Side-chain substitutions in a nanobody modelled against a Lacal_2735 family protein

The target is a Lacal_2735 family protein from Psychroserpens sp., or possibly one domain of it: MREITKPSVVITIDNLIKEKQLLVAQYSVLIEDAYNYMENDNELSDIFEYEATQVMHRITQLDTKLSLSLV

The starting binder is a nanobody of 126 residues: QVQLVESGGGSVQAGGSLRLSCAASGNTDSIQSYGWFRQAPGKEREGVAALNVGDGSTYYADSVKGRFTVSLDNAKNTVYLQMNSLKPEDTALYYCAAGFIKLYRGYVSRRRMDYWGQGTQVTVSA

Computed backbone of the complex, before any changes:
């Protein structure tokens, strides 16, 4: 059941938490795929590993935003 | 956070055409890719077409190449699937999906997708 009277700031924090959860899941998928393609398509494996690094950077940025929002 | 709403499904005879739409709303700035997937009765959900937001690159399943076209209207945050020369085998529930990750080399997997619509039915009669 959705709360009907959330403040704007609370909705924004909730959106950031949800985005982080999705990015963490995508990080795991990318790392698994990089591993699975290591022997069969090294170039694609390298691309997935690079993308995983970019996702981790995004997660770190979200953690910083969340820390500042909660203070 | 992101909502995807498909429309444009329906019934059509073989050889006909349909255009599916998928309106994205909410926090769409983070979306890097859109995909169309379909699931026929008794089959697994399969990727049909996909598009990267940034460079507009597109990918298609072999079974639909030359017949289907995916496109994006960035101003409306709406993704389209133009389906021409429809066959009974195209009968399925069609889903729109959106992901935070750019797609490469036609590697289109439901695992890359972070948001899903509820689907729109396409039925093609012989």
């Amino acid at each position: 059941m959705r709360e009907i009277t959330k403040p704007s700031v609370v909705i924004t924090i909730d959106n950031l938490i949800k985005e982080k959860q999705l990015l963490v899941a995508q990080y795991s998928v990318l790392i698994e795929d990089a591993y699975n393609y290591m022997e069969n398509d090294n170039e694609l494996s390298d691309i997935f590993e690079y993308e995983a690094t970019q996702v981790m950077h995004r997660i770190t940025q979200l953690d910083t935003k969340l820390s500042l929002s909660l203070v | 956070q992101v909502q995807l709403v498909e429309s444009g499904g329906g019934s059509v005879q073989a050889g006909g055409s349909l255009r599916l739409s998928c309106a994205a709303s909410g926090n769409t700035d983070s979306i890097q890719s859109y995909g169309w997937f379909r699931q026929a009765p008794g089959k697994e959900r399969e990727g049909v077409a996909a598009l990267n937001v940034g460079d507009g690159s597109t990918y298609y399943a072999d079974s639909v190449k030359g017949r289907f076209t995916v496109s994006l209207d960035n101003a409306k945050n709406t993704v389209y699937l133009q389906m021409n020369s429809l066959k009974p085998e195209d009968t399925a529930l069609y889903y729109c999906a959106a992901g935070f990750i750019k797609l490469y080399r036609g590697y289109v997997s439901r695992r890359r997708m972070d948001y899903w619509g509820q689907g729109t039915q396409v039925t093609v009669s012989a």

The site is helical. It mixes nonpolar target residues (Leu22, Leu23, Val29, Leu30, Ile47, Phe48, Val55) with acidic ones (Glu19, Asp33, Glu43, Glu51), alongside Gln26, Tyr50, Gln54 and Arg58. Numbering runs sequentially along each chain and follows no antibody scheme. All mutations are in the binder, and lie in its CDR3 loop unless stated otherwise. Every structure and outcome here is computed, with no support from experiment.

The first variant, F100K, replaces an aromatic ring with a flexible, positively charged chain. The starting design has no reliable placement on the target, so the partners of Phe100 are unknown. Predicted binding is weaker. The variant cannot be placed either, leaving the loss unexplained.

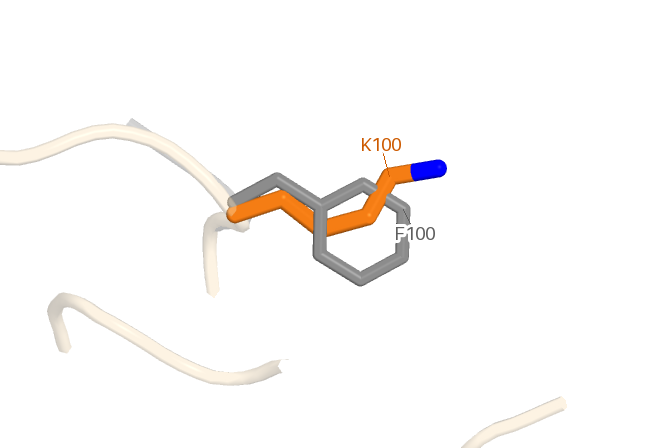
F100K, with the old side chain gray and the new one orange; target residues, blue in close-ups, are too distant to be drawn. Each close-up shows one of several predicted models, with close polar atoms joined by dashes; the text follows the consensus of the predictions, so the two can differ.

Y107F/R112S/Y115F removes two hydroxyl groups and a positive charge from the starting design. Predicted binding is essentially unchanged, and the binding geometry remains uncertain. The starting design is retained.

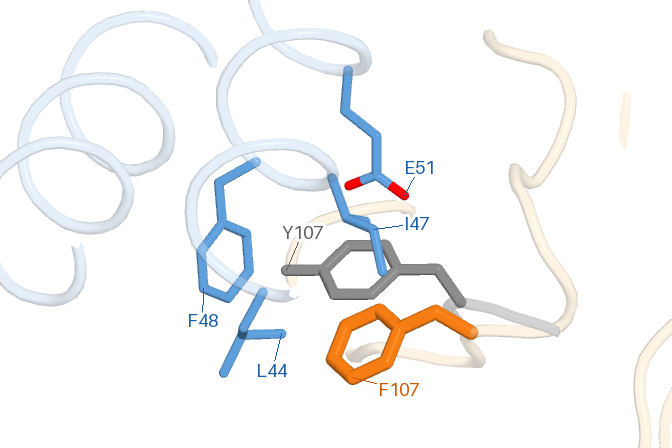
Y107F with target Leu44, Ile47, Phe48 and Glu51.

I101V shortens a branched nonpolar side chain, also without known partners, by one carbon. Predicted binding is stronger, and this becomes the best design so far. The nanobody now has a defined placement, with Val101 against target Gln26. The smaller side chain may let the loop settle more easily on the helical surface.

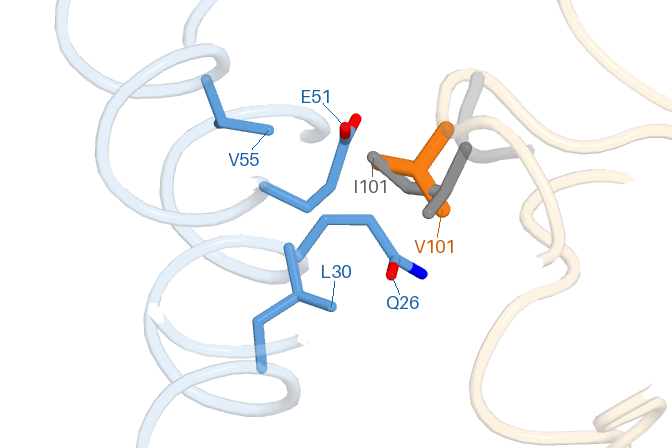
I101V with target Gln26, Leu30, Glu51 and Val55.

F100L/R105S/Y107R/R112Y alters residues across this interface. Phe100 lies against target Glu19, Leu22 and Leu23, and Tyr107 against target Tyr37 and Phe48. Arg105 forms salt bridges with target Asp41 and Glu43, as Arg112 does with Asp33. The calculation strongly disfavors the variant and finds no dependable pose. Lost charge pairing or aromatic packing could be responsible.

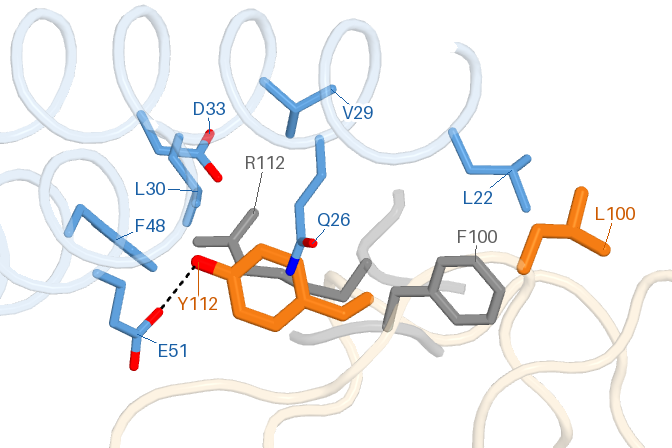
R112Y and F100L with target Leu22, Gln26, Leu30, Asp33 and Phe48.

In F100L/V101L/R111Y, the same phenylalanine is replaced, the valine beside target Gln26 grows, and tyrosine replaces an arginine paired with target Glu32 and Asp33. Predicted binding is much weaker, and the placement becomes uncertain. Extra bulk at 101 may contribute, although the mutations cannot be separated.

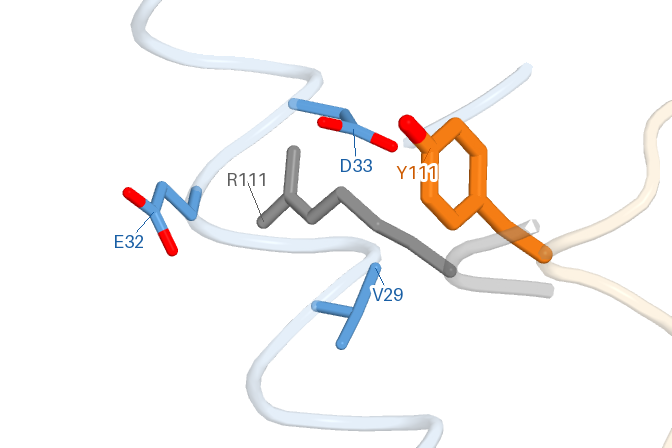
R111Y with target Val29, Glu32 and Asp33.

Y104R/R111G/D114I removes that arginine side chain and replaces Tyr104 and Asp114, which hydrogen-bond to target Glu51 and Gln26 respectively. The combination is expected to hurt considerably. No reliable complex emerges, perhaps because several polar interactions are disturbed together.

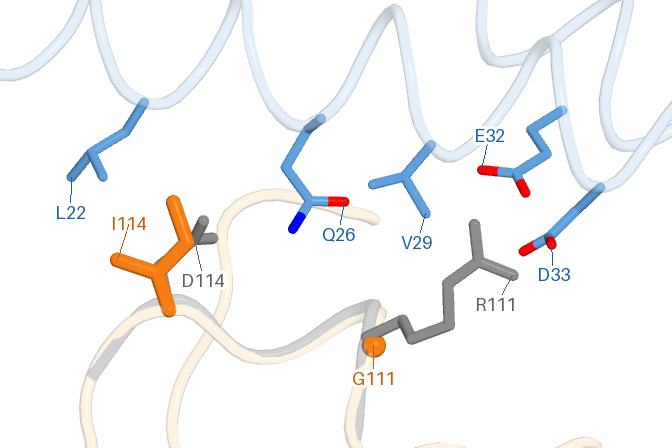
R111G and D114I with target Leu22, Gln26, Glu32 and Asp33.

Y104W/S109T/R112G/D114T is also built on the I101V design. There, Tyr104 touches target Ile47 and Glu51, and Ser109 has no persistent partner. Arg112 reaches target Gln26, Leu30, Asp33 and Phe48, while Asp114 meets target Leu22 and Gln26. Predicted binding is much stronger, and all four mutations are carried forward.

The nanobody shifts on the site. Trp104 rests on target Ile47 and Tyr50, and Thr109 contacts target Phe48 and hydrogen-bonds to Glu51. Thr114 and the Gly112 backbone preserve hydrogen bonds to target Gln26, while Phe100 trades packing against target Leu22 for Arg58. The broader ring at 104 and the added methyl at 109 may improve packing as glycine frees space, but no single mutation can be credited.

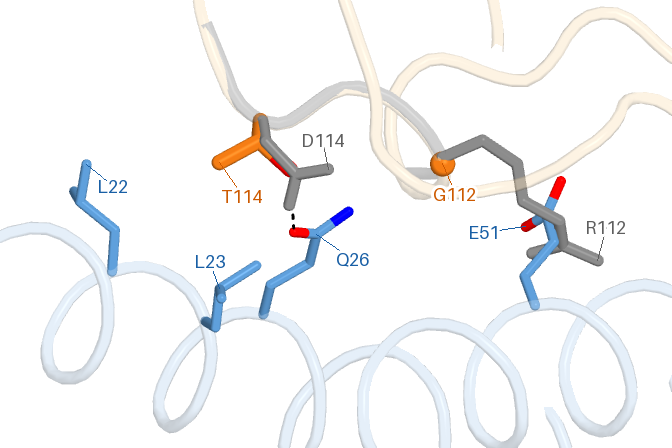
R112G and D114T with target Leu22, Leu23, Gln26 and Glu51.

F100I/K102T/V108I changes Phe100, now against target Glu19, Leu23 and Arg58, and Lys102, which makes backbone hydrogen bonds with target Tyr50 and Gln54. Val108 has no lasting contact. The calculation favors this variant, making it the best design so far. Ile100 sits among target Leu23, Val55 and Arg58, Thr102 keeps the backbone bond to target Gln54, and Ile108 remains without a steady partner. Some outlying contacts disappear, including the hydrogen bond from binder Ser30 to target Arg58. A better nonpolar fit at 100 or a stiffer loop might compensate.

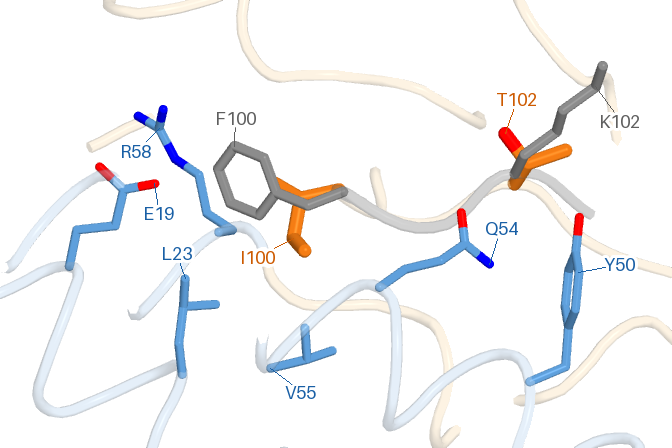
F100I and K102T with target Leu23, Tyr50, Gln54, Val55 and Arg58.

I100F/T102Q/W104Y/T114D restores three starting residues and puts glutamine at 102. Besides the contacts just described, it affects those of Trp104 with target Asp46, Ile47 and Tyr50, and of Thr114 with target Gln26. The change is computed to be highly unfavorable, and the pose becomes indeterminate. Residues that suited the earlier placement may not suit the remodelled loop.

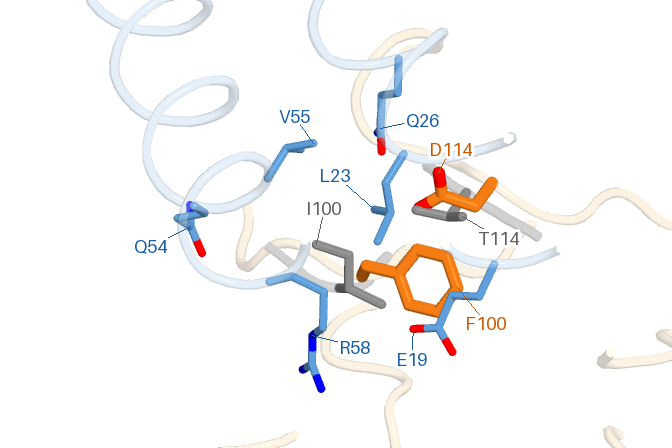
I100F and T114D with target Leu23, Gln26, Val55 and Arg58.

S30T/R105K/Y115H extends to CDR1, where Ser30 only grazes target Glu19 and Arg58. Arg105 now leans on target Ile47, and Tyr115 on target Leu22. Predicted binding falls sharply, with no trustworthy geometry to inspect. Although the substitutions are fairly conservative, lysine and histidine may cover these nonpolar partners less well.

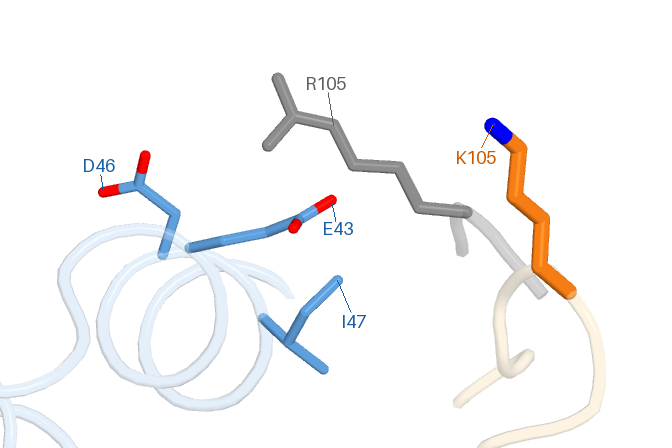
R105K with target Glu43, Asp46 and Ile47.

L103Y places a phenol ring where leucine makes marginal contact with target Glu51. The mutation is strongly disfavored by the calculation. Tyr103 is just as marginal, while binder Tyr107 loses its hydrogen bond to target Glu43 and Thr102 gains one to target Gln54. These modest changes do not explain so large a loss, which may reflect an effect on loop shape.

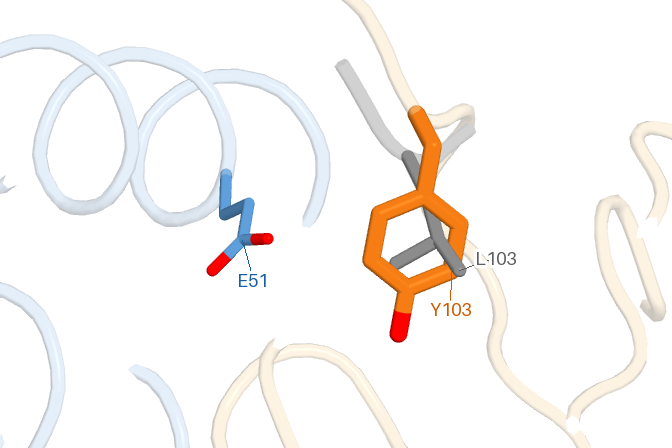
L103Y with target Glu51.

G54S/T102F/Y107R changes a CDR2 glycine with no stable contact, the threonine bonded to target Gln54, and Tyr107, which lies along target Glu43, Leu44 and Ile47. Predicted binding is far weaker. Ser54 gains no partner, and Phe102 keeps the backbone bond. Arg107 forms salt bridges with target Asp41 and Glu43 but leaves Leu44. The new charge pairs evidently do not offset the combined costs, which may include lost ring packing at 107 and added bulk at 102.

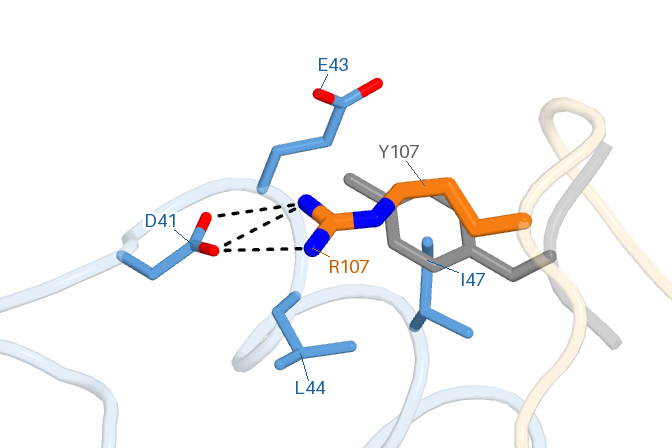
Y107R with target Asp41, Glu43, Leu44 and Ile47.

V101W/T109R/Y115M enlarges Val101, now against target Glu51 and Gln54, and Thr109, against target Phe48 and Glu51. It also replaces the ring on target Leu22. These mutations are expected to hurt greatly, and the nanobody can no longer be placed with confidence. Crowding around target Glu51 is a plausible cause.

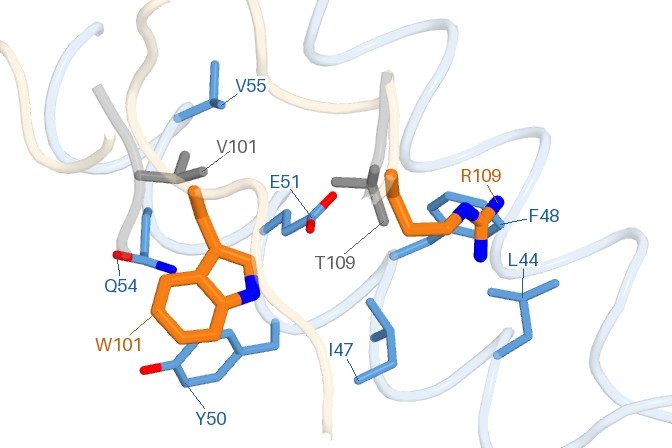
T109R and V101W with target Ile47, Phe48, Glu51 and Gln54.

I100Y/T102K/W104Y puts a polar ring in place of the isoleucine beside target Leu23 and Val55. It also reverts the threonine at target Gln54 and the tryptophan over target Ile47 and Tyr50. The calculation heavily disfavors the set and yields no clear pose. Poorer packing on either nonpolar patch may be involved.

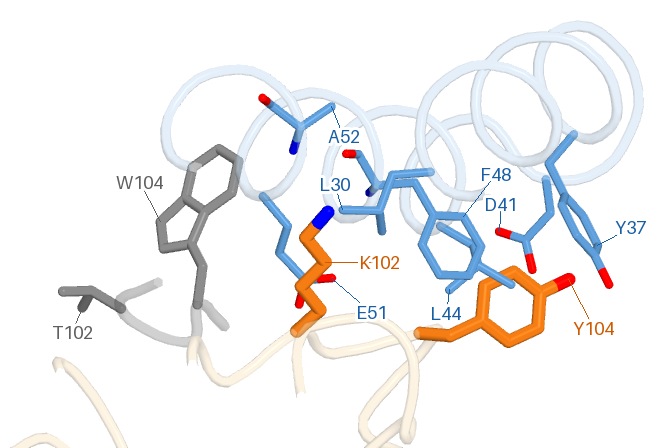
W104Y and T102K with target Leu30, Tyr37, Leu44, Phe48 and Glu51.

R111L replaces an arginine that pairs with target Asp33, lies across Val29, Leu30 and Phe48, and makes a backbone hydrogen bond with Gln26. The effect is computed to be about neutral, and Arg111 stays. Leu111 loses the salt bridge but preserves the packing and the backbone bond, suggesting that the charge is dispensable when those remain.

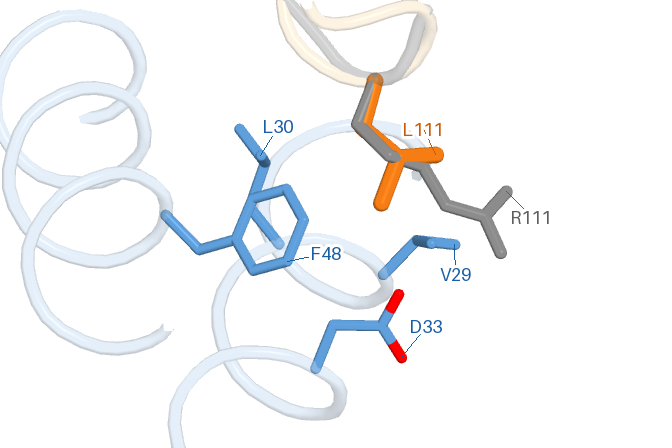
R111L with target Val29, Leu30, Asp33 and Phe48.

G112K adds a long, charged side chain to a residue whose only contact is a backbone hydrogen bond with target Gln26. Predicted binding is much weaker. Lys112 reaches target Leu30 and Phe48 and forms a salt bridge with Glu51, but the backbone bond is lost and the nanobody moves. Ile100 no longer packs against target Val55 or Arg58, nor Val101 against target Gln54. Making room for lysine probably displaces the loop, even though arginine fitted here in the earlier pose.

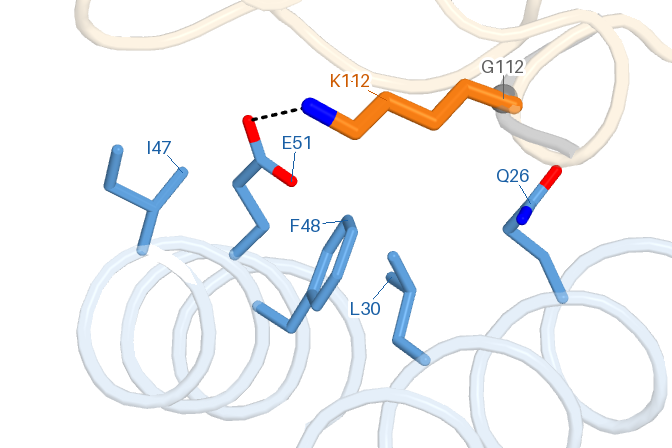
G112K with target Gln26, Leu30, Phe48 and Glu51.

V101S exchanges the valine against target Glu51 and Gln54 for a smaller, polar residue. This is computed to be unfavorable. Ser101 retains only the Gln54 contact. Despite some gains elsewhere, the backbone bonds from Thr102 to target Gln54 and from Gly112 to target Gln26 are lost. Valine seems to supply enough bulk to keep the loop aligned.

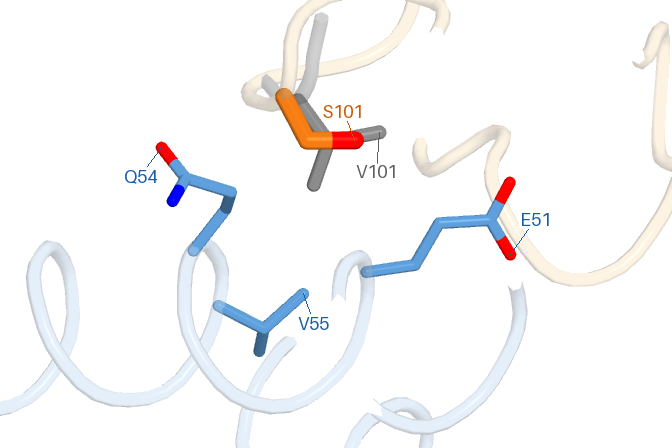
V101S with target Glu51, Gln54 and Val55.

I100F/Y107R/T109S/G112R alters the isoleucine beside target Val55 and the residues hydrogen-bonded to target Glu43, Glu51 and Gln26, respectively. Predicted binding drops steeply, and no credible placement is found. Arginine at 112 may displace the loop as lysine appears to, though the other mutations could also contribute.

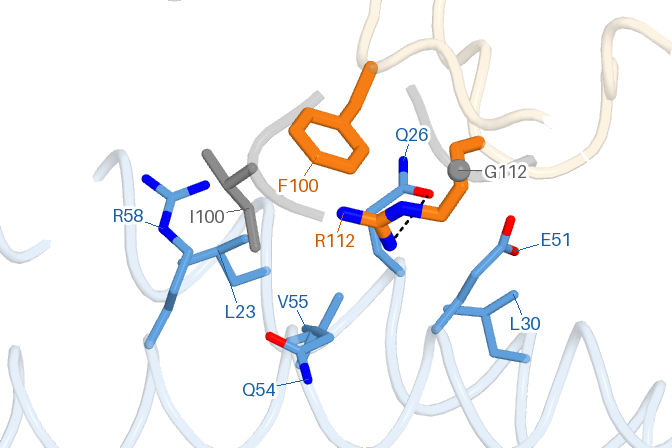
G112R and I100F with target Leu23, Gln26, Leu30, Glu51 and Val55.

V101T/T109L/R111M changes both Val101 and Thr109 beside target Glu51, together with the arginine paired with target Asp33. The variant is computed to be very unfavorable, and its geometry is unresolved. Leucine cannot supply the hydroxyl of Thr109, and threonine makes position 101 more polar. Because R111L is tolerated, these are likelier causes than the lost charge.

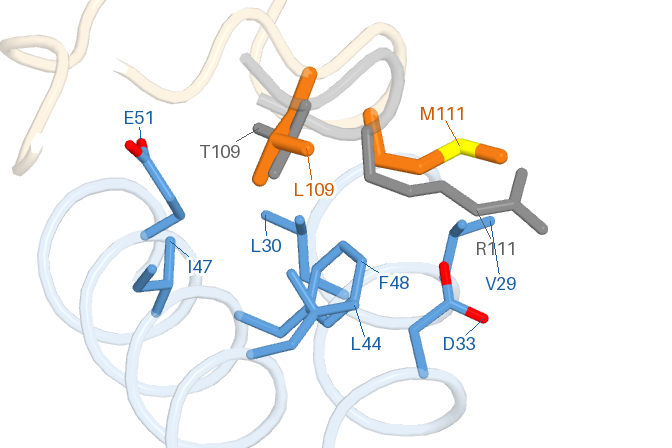
R111M and T109L with target Val29, Leu30, Asp33, Phe48 and Glu51.

The best design overall carries F100I/I101V/K102T/Y104W/V108I/S109T/R112G/D114T. It has a confidently modelled interface and much stronger predicted binding than the start. Its sequence is: QVQLVESGGGSVQAGGSLRLSCAASGNTDSIQSYGWFRQAPGKEREGVAALNVGDGSTYYADSVKGRFTVSLDNAKNTVYLQMNSLKPEDTALYYCAAGIVTLWRGYITRRGMTYWGQGTQVTVSA

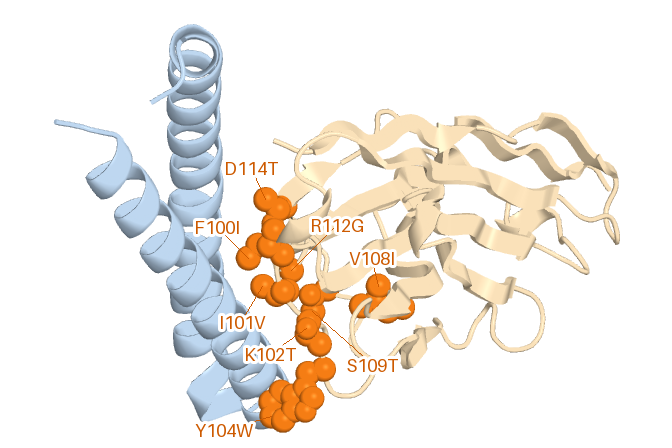
The final complex, with the target pale blue, the binder pale orange and side chains that differ from the start as orange spheres.

The predictions favor an interface carried by CDR3, with compact residues near target Gln26 and Glu51. Single mutations support valine at 101 over isoleucine or serine, glycine at 112 over lysine, and leucine at 103 over tyrosine. At 111, either arginine or leucine can cover target Val29, Leu30 and Phe48.

The remaining preferences rest on combined mutations and are less certain. They point to a branched nonpolar residue at 100 for target Leu23 and Val55, tryptophan at 104 for target Ile47 and Tyr50, and arginine at 105 alongside Ile47. Tyrosines at 107 and 115 cover target Leu44 and Leu22, with Tyr107 also bonding to target Glu43. Threonines at 109 and 114 provide hydrogen bonds to target Glu51 and Gln26, and Thr102 makes a backbone bond with target Gln54. The calculations argue against adding bulk at 101, 103, 109 or 112, and against introducing positive charge simply because the site is acidic, since the new salt bridges from 107 and 112 both come with much weaker predicted binding.